Reading a nanobody interface with bacterial acylphosphatase

The nanobody covers a helical face of bacterial acylphosphatase and the loops beside it, a surface that mixes arginines, aromatic rings and acidic side chains.

Target sequence: MVKKRMKIRIYGRVQGVSYRFEARTMARYLGVKGLVKNMADGSVYAEAEAGEKALGGFVSWCRKGPDFARVERVETEEMPVQGDDVFDIKL

Starting nanobody: QVQLQESGGGLVQAGGSLRLSCTTSGFTFSLISIEWFRQAPGEEREFVGAIVISRGRTYYADSVKGRFTISRDNAKNTFYLQMNSLKTEDTAVYYCAADDRRYYSGAEMDYWGQGTQVTVSS

In silico complex, binder last:
């Protein structure tokens, strides 16, 4: 199976709405590895590593976010695979 | 100061059903999710399903979709894993685990139960 890795930046009202925790739950559901963190500018940053289908599902979820989030814009860019074993919430 | 206690495991024949319980106690106000995992001997622990507490949204691993259902009873502070159409491949120790919004880091769930054994015989 060919894995890809994406960096993802999520803008909007996305902090303080459990975004990172639900992202980790979604990653477990989809089999996605990587990380998620809050950024100082109010955005959420994630990296997701998986096969193409699981990545598409994860990015699609990122565009919706948690029920209380208001996602305004999502930016994605492919990056080199790193071989993560977990999906981690970073500070 | 949150404790999780699984119960309801046991021996069941293939095709049968079993309901596991995860009773939560302590300071549970800040819990975000309850998630179920399982581990068979010699295997890595695997995700089974989750419920996001605020809206009750559920997620299930592909291997159990359509057979397993997560539900809750708020009056009893208890979450359930209803397991139907059981297969021998479902034999494992089942764990419930919880995330807490007071803790912001790590790959691991914040709290784990002790586990309950499910054995499915053919």
């Amino acid at each position: 199976m060919v894995k890809k890795r994406m960096k993802i930046r999520i803008y909007g009202r996305v902090q303080g709405v459990s975004y990172r925790f639900e992202a980790r739950t979604m990653a477990r559901y989809l089999g996605v590895k990587g990380l998620v963190k809050n950024m100082a500018d109010g955005s959420v940053y994630a990296e997701a590593e998986a096969g193409e289908k699981a990545l598409g599902g994860f990015v699609s979820w990122c565009r919706k976010g948690p029920d209380f989030a208001r996602v305004e814009r999502v930016e994605t860019e492919e990056m080199p695979v790193q071989g993560d074993d977990v999906f981690d919430i970073k500070l | 100061q949150v404790q999780l206690q699984e119960s309801g495991g046991g021996l069941v024949q293939a095709g049968g059903s079993l309901r596991l319980s995860c009773t939560t106690s302590g300071f549970t106000f800040s819990l975000i999710s309850i998630e179920w995992f399982r581990q068979a001997p010699g295997e890595e622990r695997e995700f089974v399903g989750a419920i996001v507490i605020s809206r009750g949204r559920t997620y299930y691993a592909d291997s159990v979709k359509g057979r397993f259902t997560i539900s809750r009873d708020n009056a009893k502070n208890t979450f359930y894993l209803q397991m139907n159409s059981l297969k021998t491949e479902d034999t494992a120790v089942y764990y419930c685990a919880a995330d807490d919004r007071r803790y912001y880091s790590g790959a691991e769930m914040d709290y784990w139960g002790q586990g309950t054994q499910v054995t499915v015989s053919s």

All structures and binding outcomes here are computed, not measured. Each candidate makes one change to the current lead, initially the starting nanobody. Residues are numbered sequentially along each chain, not by an antibody scheme.

1. Problem: What does E35S, in the binder's CDR1 loop, do? Solution: The predicted effect is strongly negative. Glu35 hydrogen-bonds to target Thr25 and lies against target Arg28, forming a salt bridge. Serine is short and neutral, so it probably cannot do the same, although the model cannot place this candidate reliably.

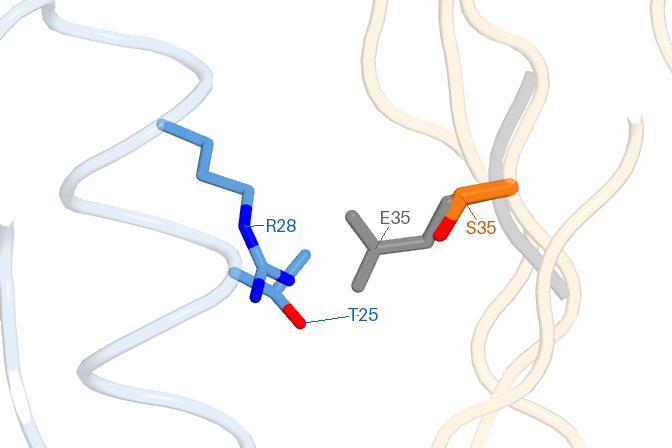
E35S laid onto the lead's pose, with the old side chain gray, the new one orange, and target Thr25 and Arg28 blue. Here and below, any dashes link polar atoms that lie close in one sampled model; the discussion ignores those that don't recur across predictions.

2. Problem: How does a larger residue fare there, with E35Y? Solution: This candidate is less likely to bind, by the model. Its pose is uncertain, but tyrosine, while able to hydrogen-bond, has no negative charge to pair with target Arg28.

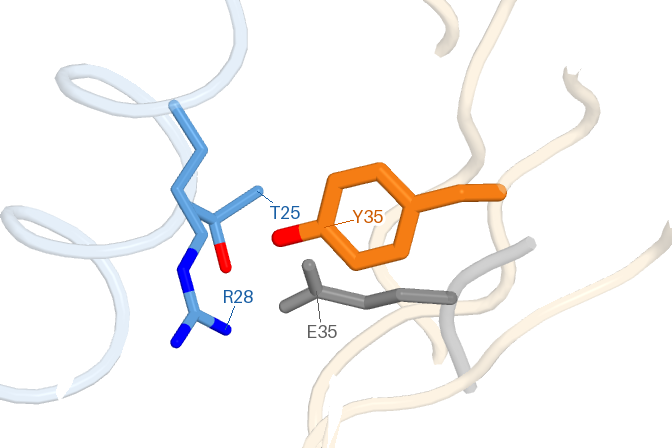
E35Y beside target Thr25 and Arg28.

3. Problem: What follows from reversing the charge with E35R? Solution: Predicted binding becomes far less likely. No dependable structure emerges, though repulsion from target Arg28, in place of the salt bridge, is a plausible cause.

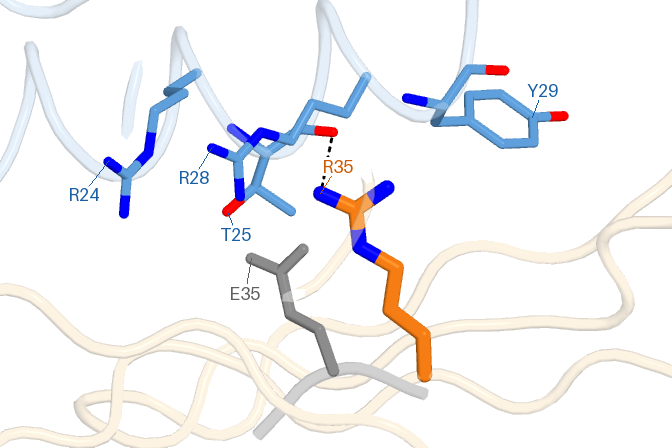
E35R with target Arg24, Thr25, Arg28 and Tyr29.

4. Problem: What does A107S do in the binder's CDR3? Solution: The predicted effect is about neutral, and alanine stays. Both residues rest against target Val86 and Asp88 and hydrogen-bond through the backbone to target Arg28 and Asp88. The added hydroxyl appears to contribute little.

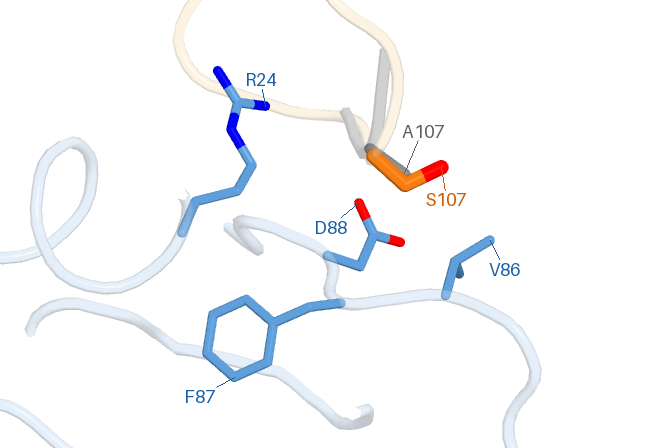
A107S with target Arg24, Val86, Phe87 and Asp88.

5. Problem: How does M109V, also in CDR3, compare? Solution: The model finds it far less likely to bind and gives no reliable pose. Met109 lies against target Arg28, which the shorter, branched valine may not reach.

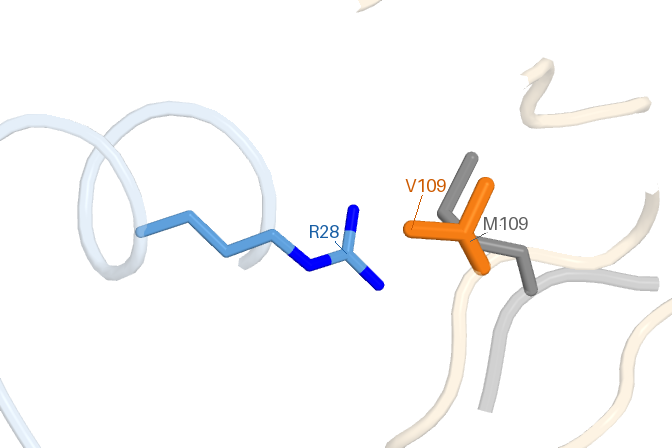
M109V beside target Arg28.

6. Problem: What happens with G106Y in CDR3? Solution: The change has a large negative predicted effect. The backbone of Gly106 hydrogen-bonds to target Arg24 and to the backbone of target Ile89. So close an approach probably leaves no room for a ring, though the new arrangement is uncertain.

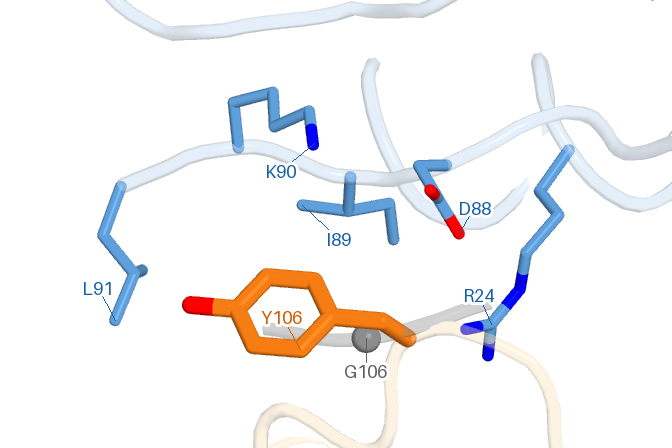
G106Y with target Arg24, Asp88, Ile89, Lys90 and Leu91.

7. Problem: What happens with R55S in the binder's CDR2? Solution: The predicted effect is positive, and this candidate becomes the current lead. Arg55 rests against target Asp67 and Phe68, whereas serine only grazes Asp67. Losing contact does not explain the gain; perhaps the long arginine is costly to hold in place.

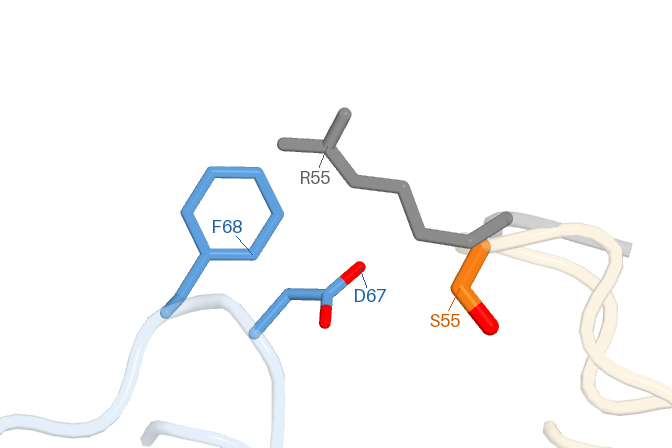
R55S beside target Asp67 and Phe68.

8. Problem: How does an acidic residue fare in CDR3, with M109D? Solution: Binding is far less likely, by the model. Aspartate could in principle pair with target Arg28, but no trustworthy pose results. Together with valine, this suggests that methionine's long, nonpolar contact with that arginine matters.

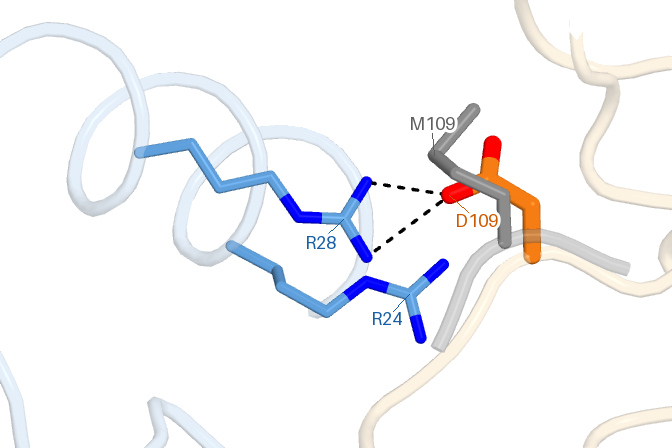
M109D beside target Arg24 and Arg28.

9. Problem: What does removing a CDR3 side chain with Y104G do? Solution: The candidate is more likely to bind, by the model, and is carried forward. Tyr104 lies against target Phe21 and Leu91; glycine only brushes these and target Arg20 and Ile89. Binder Glu35 now also packs against target Thr25, while binder Arg101 leaves target Phe21. The contacts offer no clear explanation, though glycine may let the loop settle more easily.

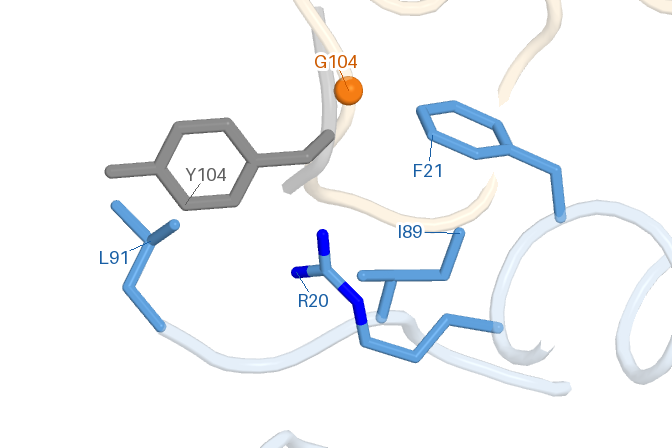
Y104G with target Arg20, Phe21, Ile89 and Leu91.

10. Problem: How does the aromatic swap Y59W fare in CDR2? Solution: Its predicted effect is strongly negative. Tyr59 sits against target Met26 and Tyr29 on the helix. Tryptophan may be too bulky there, but no firm pose is available to show it.

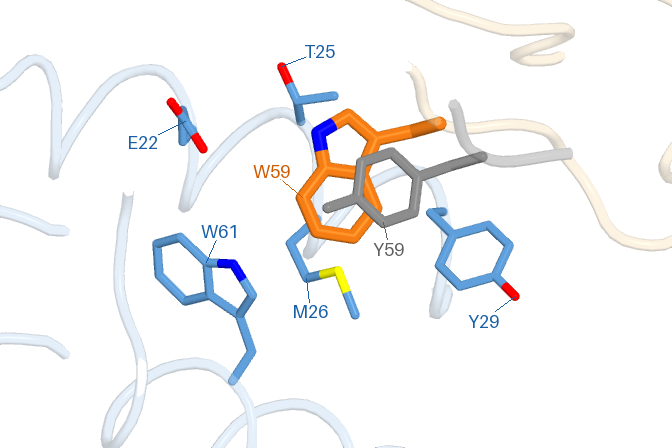
Y59W with target Glu22, Thr25, Met26, Tyr29 and Trp61.

11. Problem: What about S54W, elsewhere in CDR2? Solution: The model rates it less likely to bind. Ser54 scarcely reaches target Glu22, while tryptophan presses against target Asp67 and Phe68. As with binder Arg55, bulk against this target loop seems unhelpful despite the added contact.

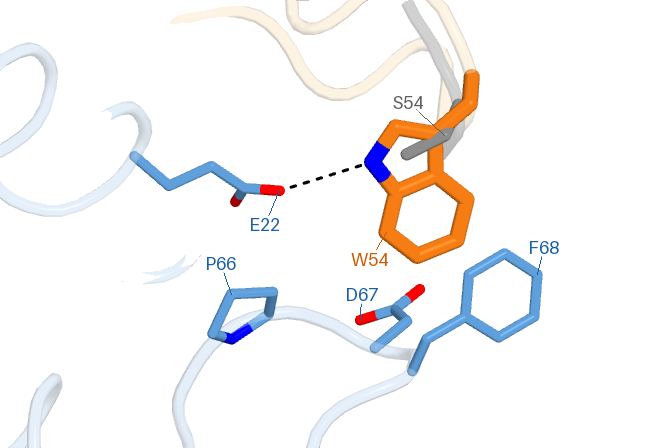
S54W with target Glu22, Pro66, Asp67 and Phe68.

12. Problem: What does E35S do now that the current lead carries R55S and Y104G? Solution: Again the predicted effect is strongly negative, with an uncertain pose. In the current lead, Glu35 still bonds to target Thr25 and Arg28, and the other changes apparently cannot compensate for its loss.

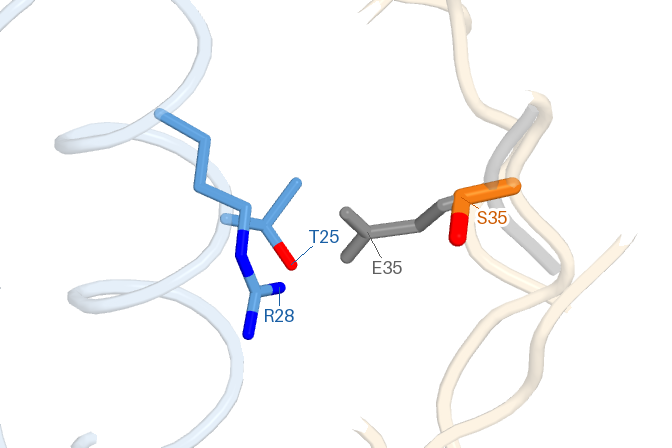
E35S laid onto the current lead's pose, with target Thr25 and Arg28.

13. Problem: How does S33R in CDR1 compare? Solution: Modelled binding becomes far less likely. Ser33 lightly touches target Thr25. The candidate cannot be placed with confidence, but arginine could crowd the helix or be repelled by target Arg24 and Arg28.

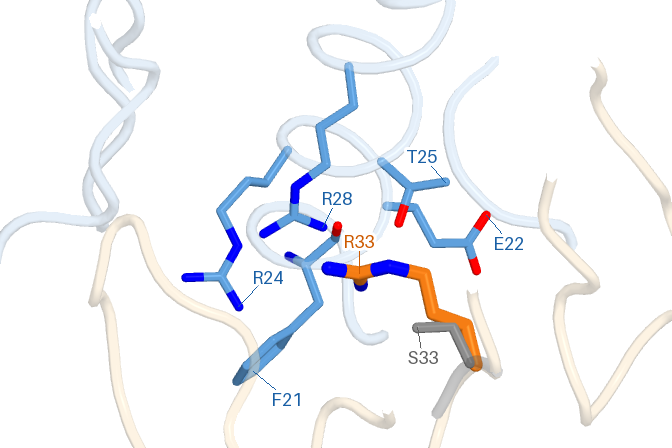
S33R laid onto the current lead's pose, with target Phe21, Glu22, Arg24, Thr25 and Arg28.

14. Problem: What does the neighbouring change I32P do? Solution: It has a positive predicted effect and joins the current lead. Proline keeps isoleucine's packing against target Ser18 and Phe21. Binder Arg101 gains a hydrogen bond to that serine and contact with that phenylalanine, and binder Ser54 meets target Phe68. Binder Glu35 loses its packing against target Arg28 but keeps the salt bridge. The rigid proline may help position the nearby loops.

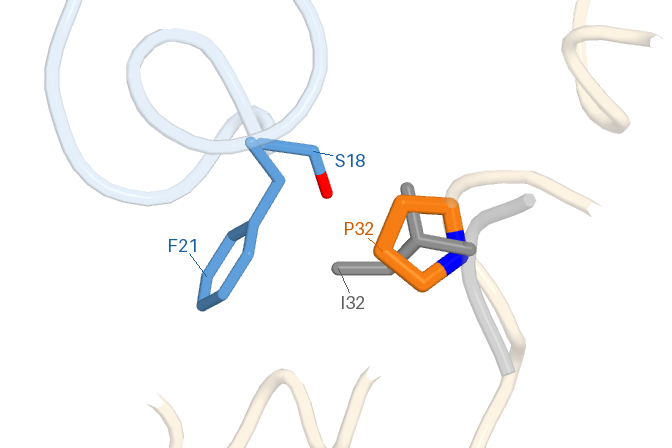
I32P beside target Ser18 and Phe21.

15. Problem: What follows from D100T in CDR3? Solution: The candidate is far less likely to bind, by the model. Asp100 only skims target Phe21, while threonine makes a backbone hydrogen bond to target Arg24 in a shifted pose. Binder Asp99 gains a salt bridge to target Arg28, and binder Tyr103 meets target Ile89 and Leu91. However, packing is lost between binder Glu35 and target Thr25, and between the binder's framework residues Phe37 and Phe47 and target Arg28. These losses may outweigh the gains.

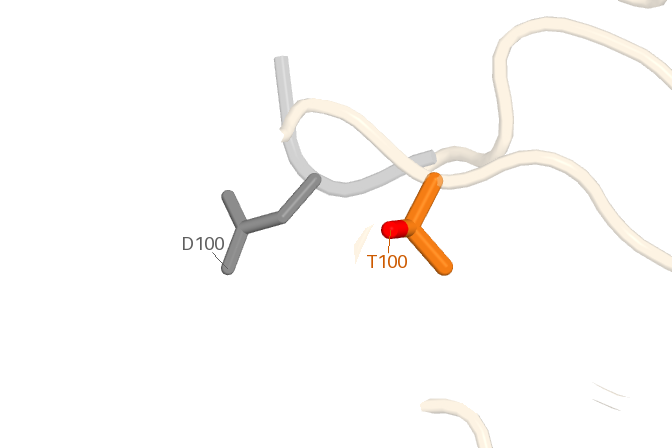
D100T, with no target residue close enough to draw.

16. Problem: How does P32A fare in CDR1? Solution: The predicted effect is negative, so proline stays. Alanine keeps contact with target Phe21 but not Ser18. Binder Ser54 and Asp99 lose packing against target Phe68 and Phe21, respectively, and binder Arg101 loses its hydrogen bond to target Ser18. New contacts from binder Asp99 to target Arg28, and from binder Gly106 and Ala107 to target Asp88, apparently do not compensate.

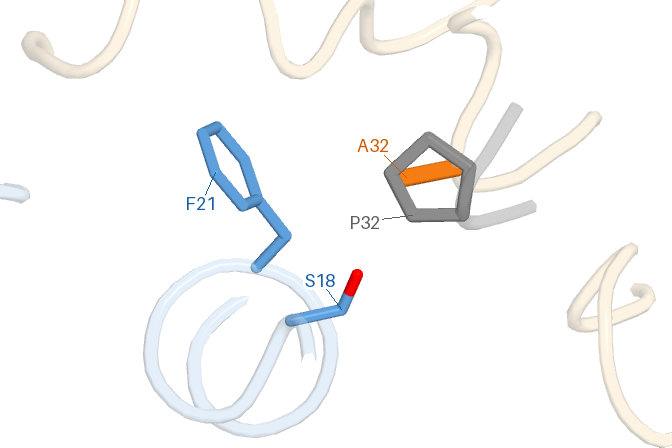
P32A beside target Ser18 and Phe21.

The best design overall is candidate 14, which combines R55S, Y104G and I32P. By the model, it is far more likely to bind than the starting nanobody.

Final nanobody: QVQLQESGGGLVQAGGSLRLSCTTSGFTFSLPSIEWFRQAPGEEREFVGAIVISSGRTYYADSVKGRFTISRDNAKNTFYLQMNSLKTEDTAVYYCAADDRRYGSGAEMDYWGQGTQVTVSS

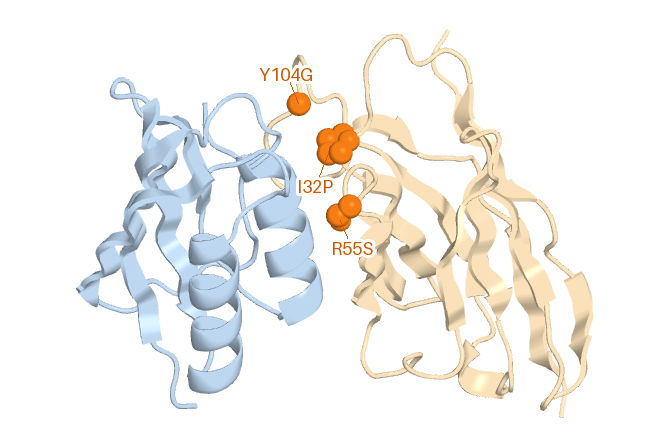
The final complex, with the target pale blue, the binder pale orange and the side chains that differ from the start as orange spheres.

What does this target want from a binder? The predictions favor surrounding target Arg28 with an acidic Glu35, a long, nonpolar Met109 and the framework rings of Phe37 and Phe47. Binder Tyr59 fits against the helix, while the small Gly106 and Ala107 supply backbone hydrogen bonds, with serine tolerated at 107. Binder Asp99 and Arg57 form salt bridges with target Arg24 and Asp67, respectively, though neither they nor the framework rings are varied here.

Elsewhere on the binder, the predictions favor proline at 32, serine at 55, glycine at 104 and keeping aspartate at 100. They disfavor replacing Glu35, shortening Met109, or adding bulk at 33, 54, 59 or 106.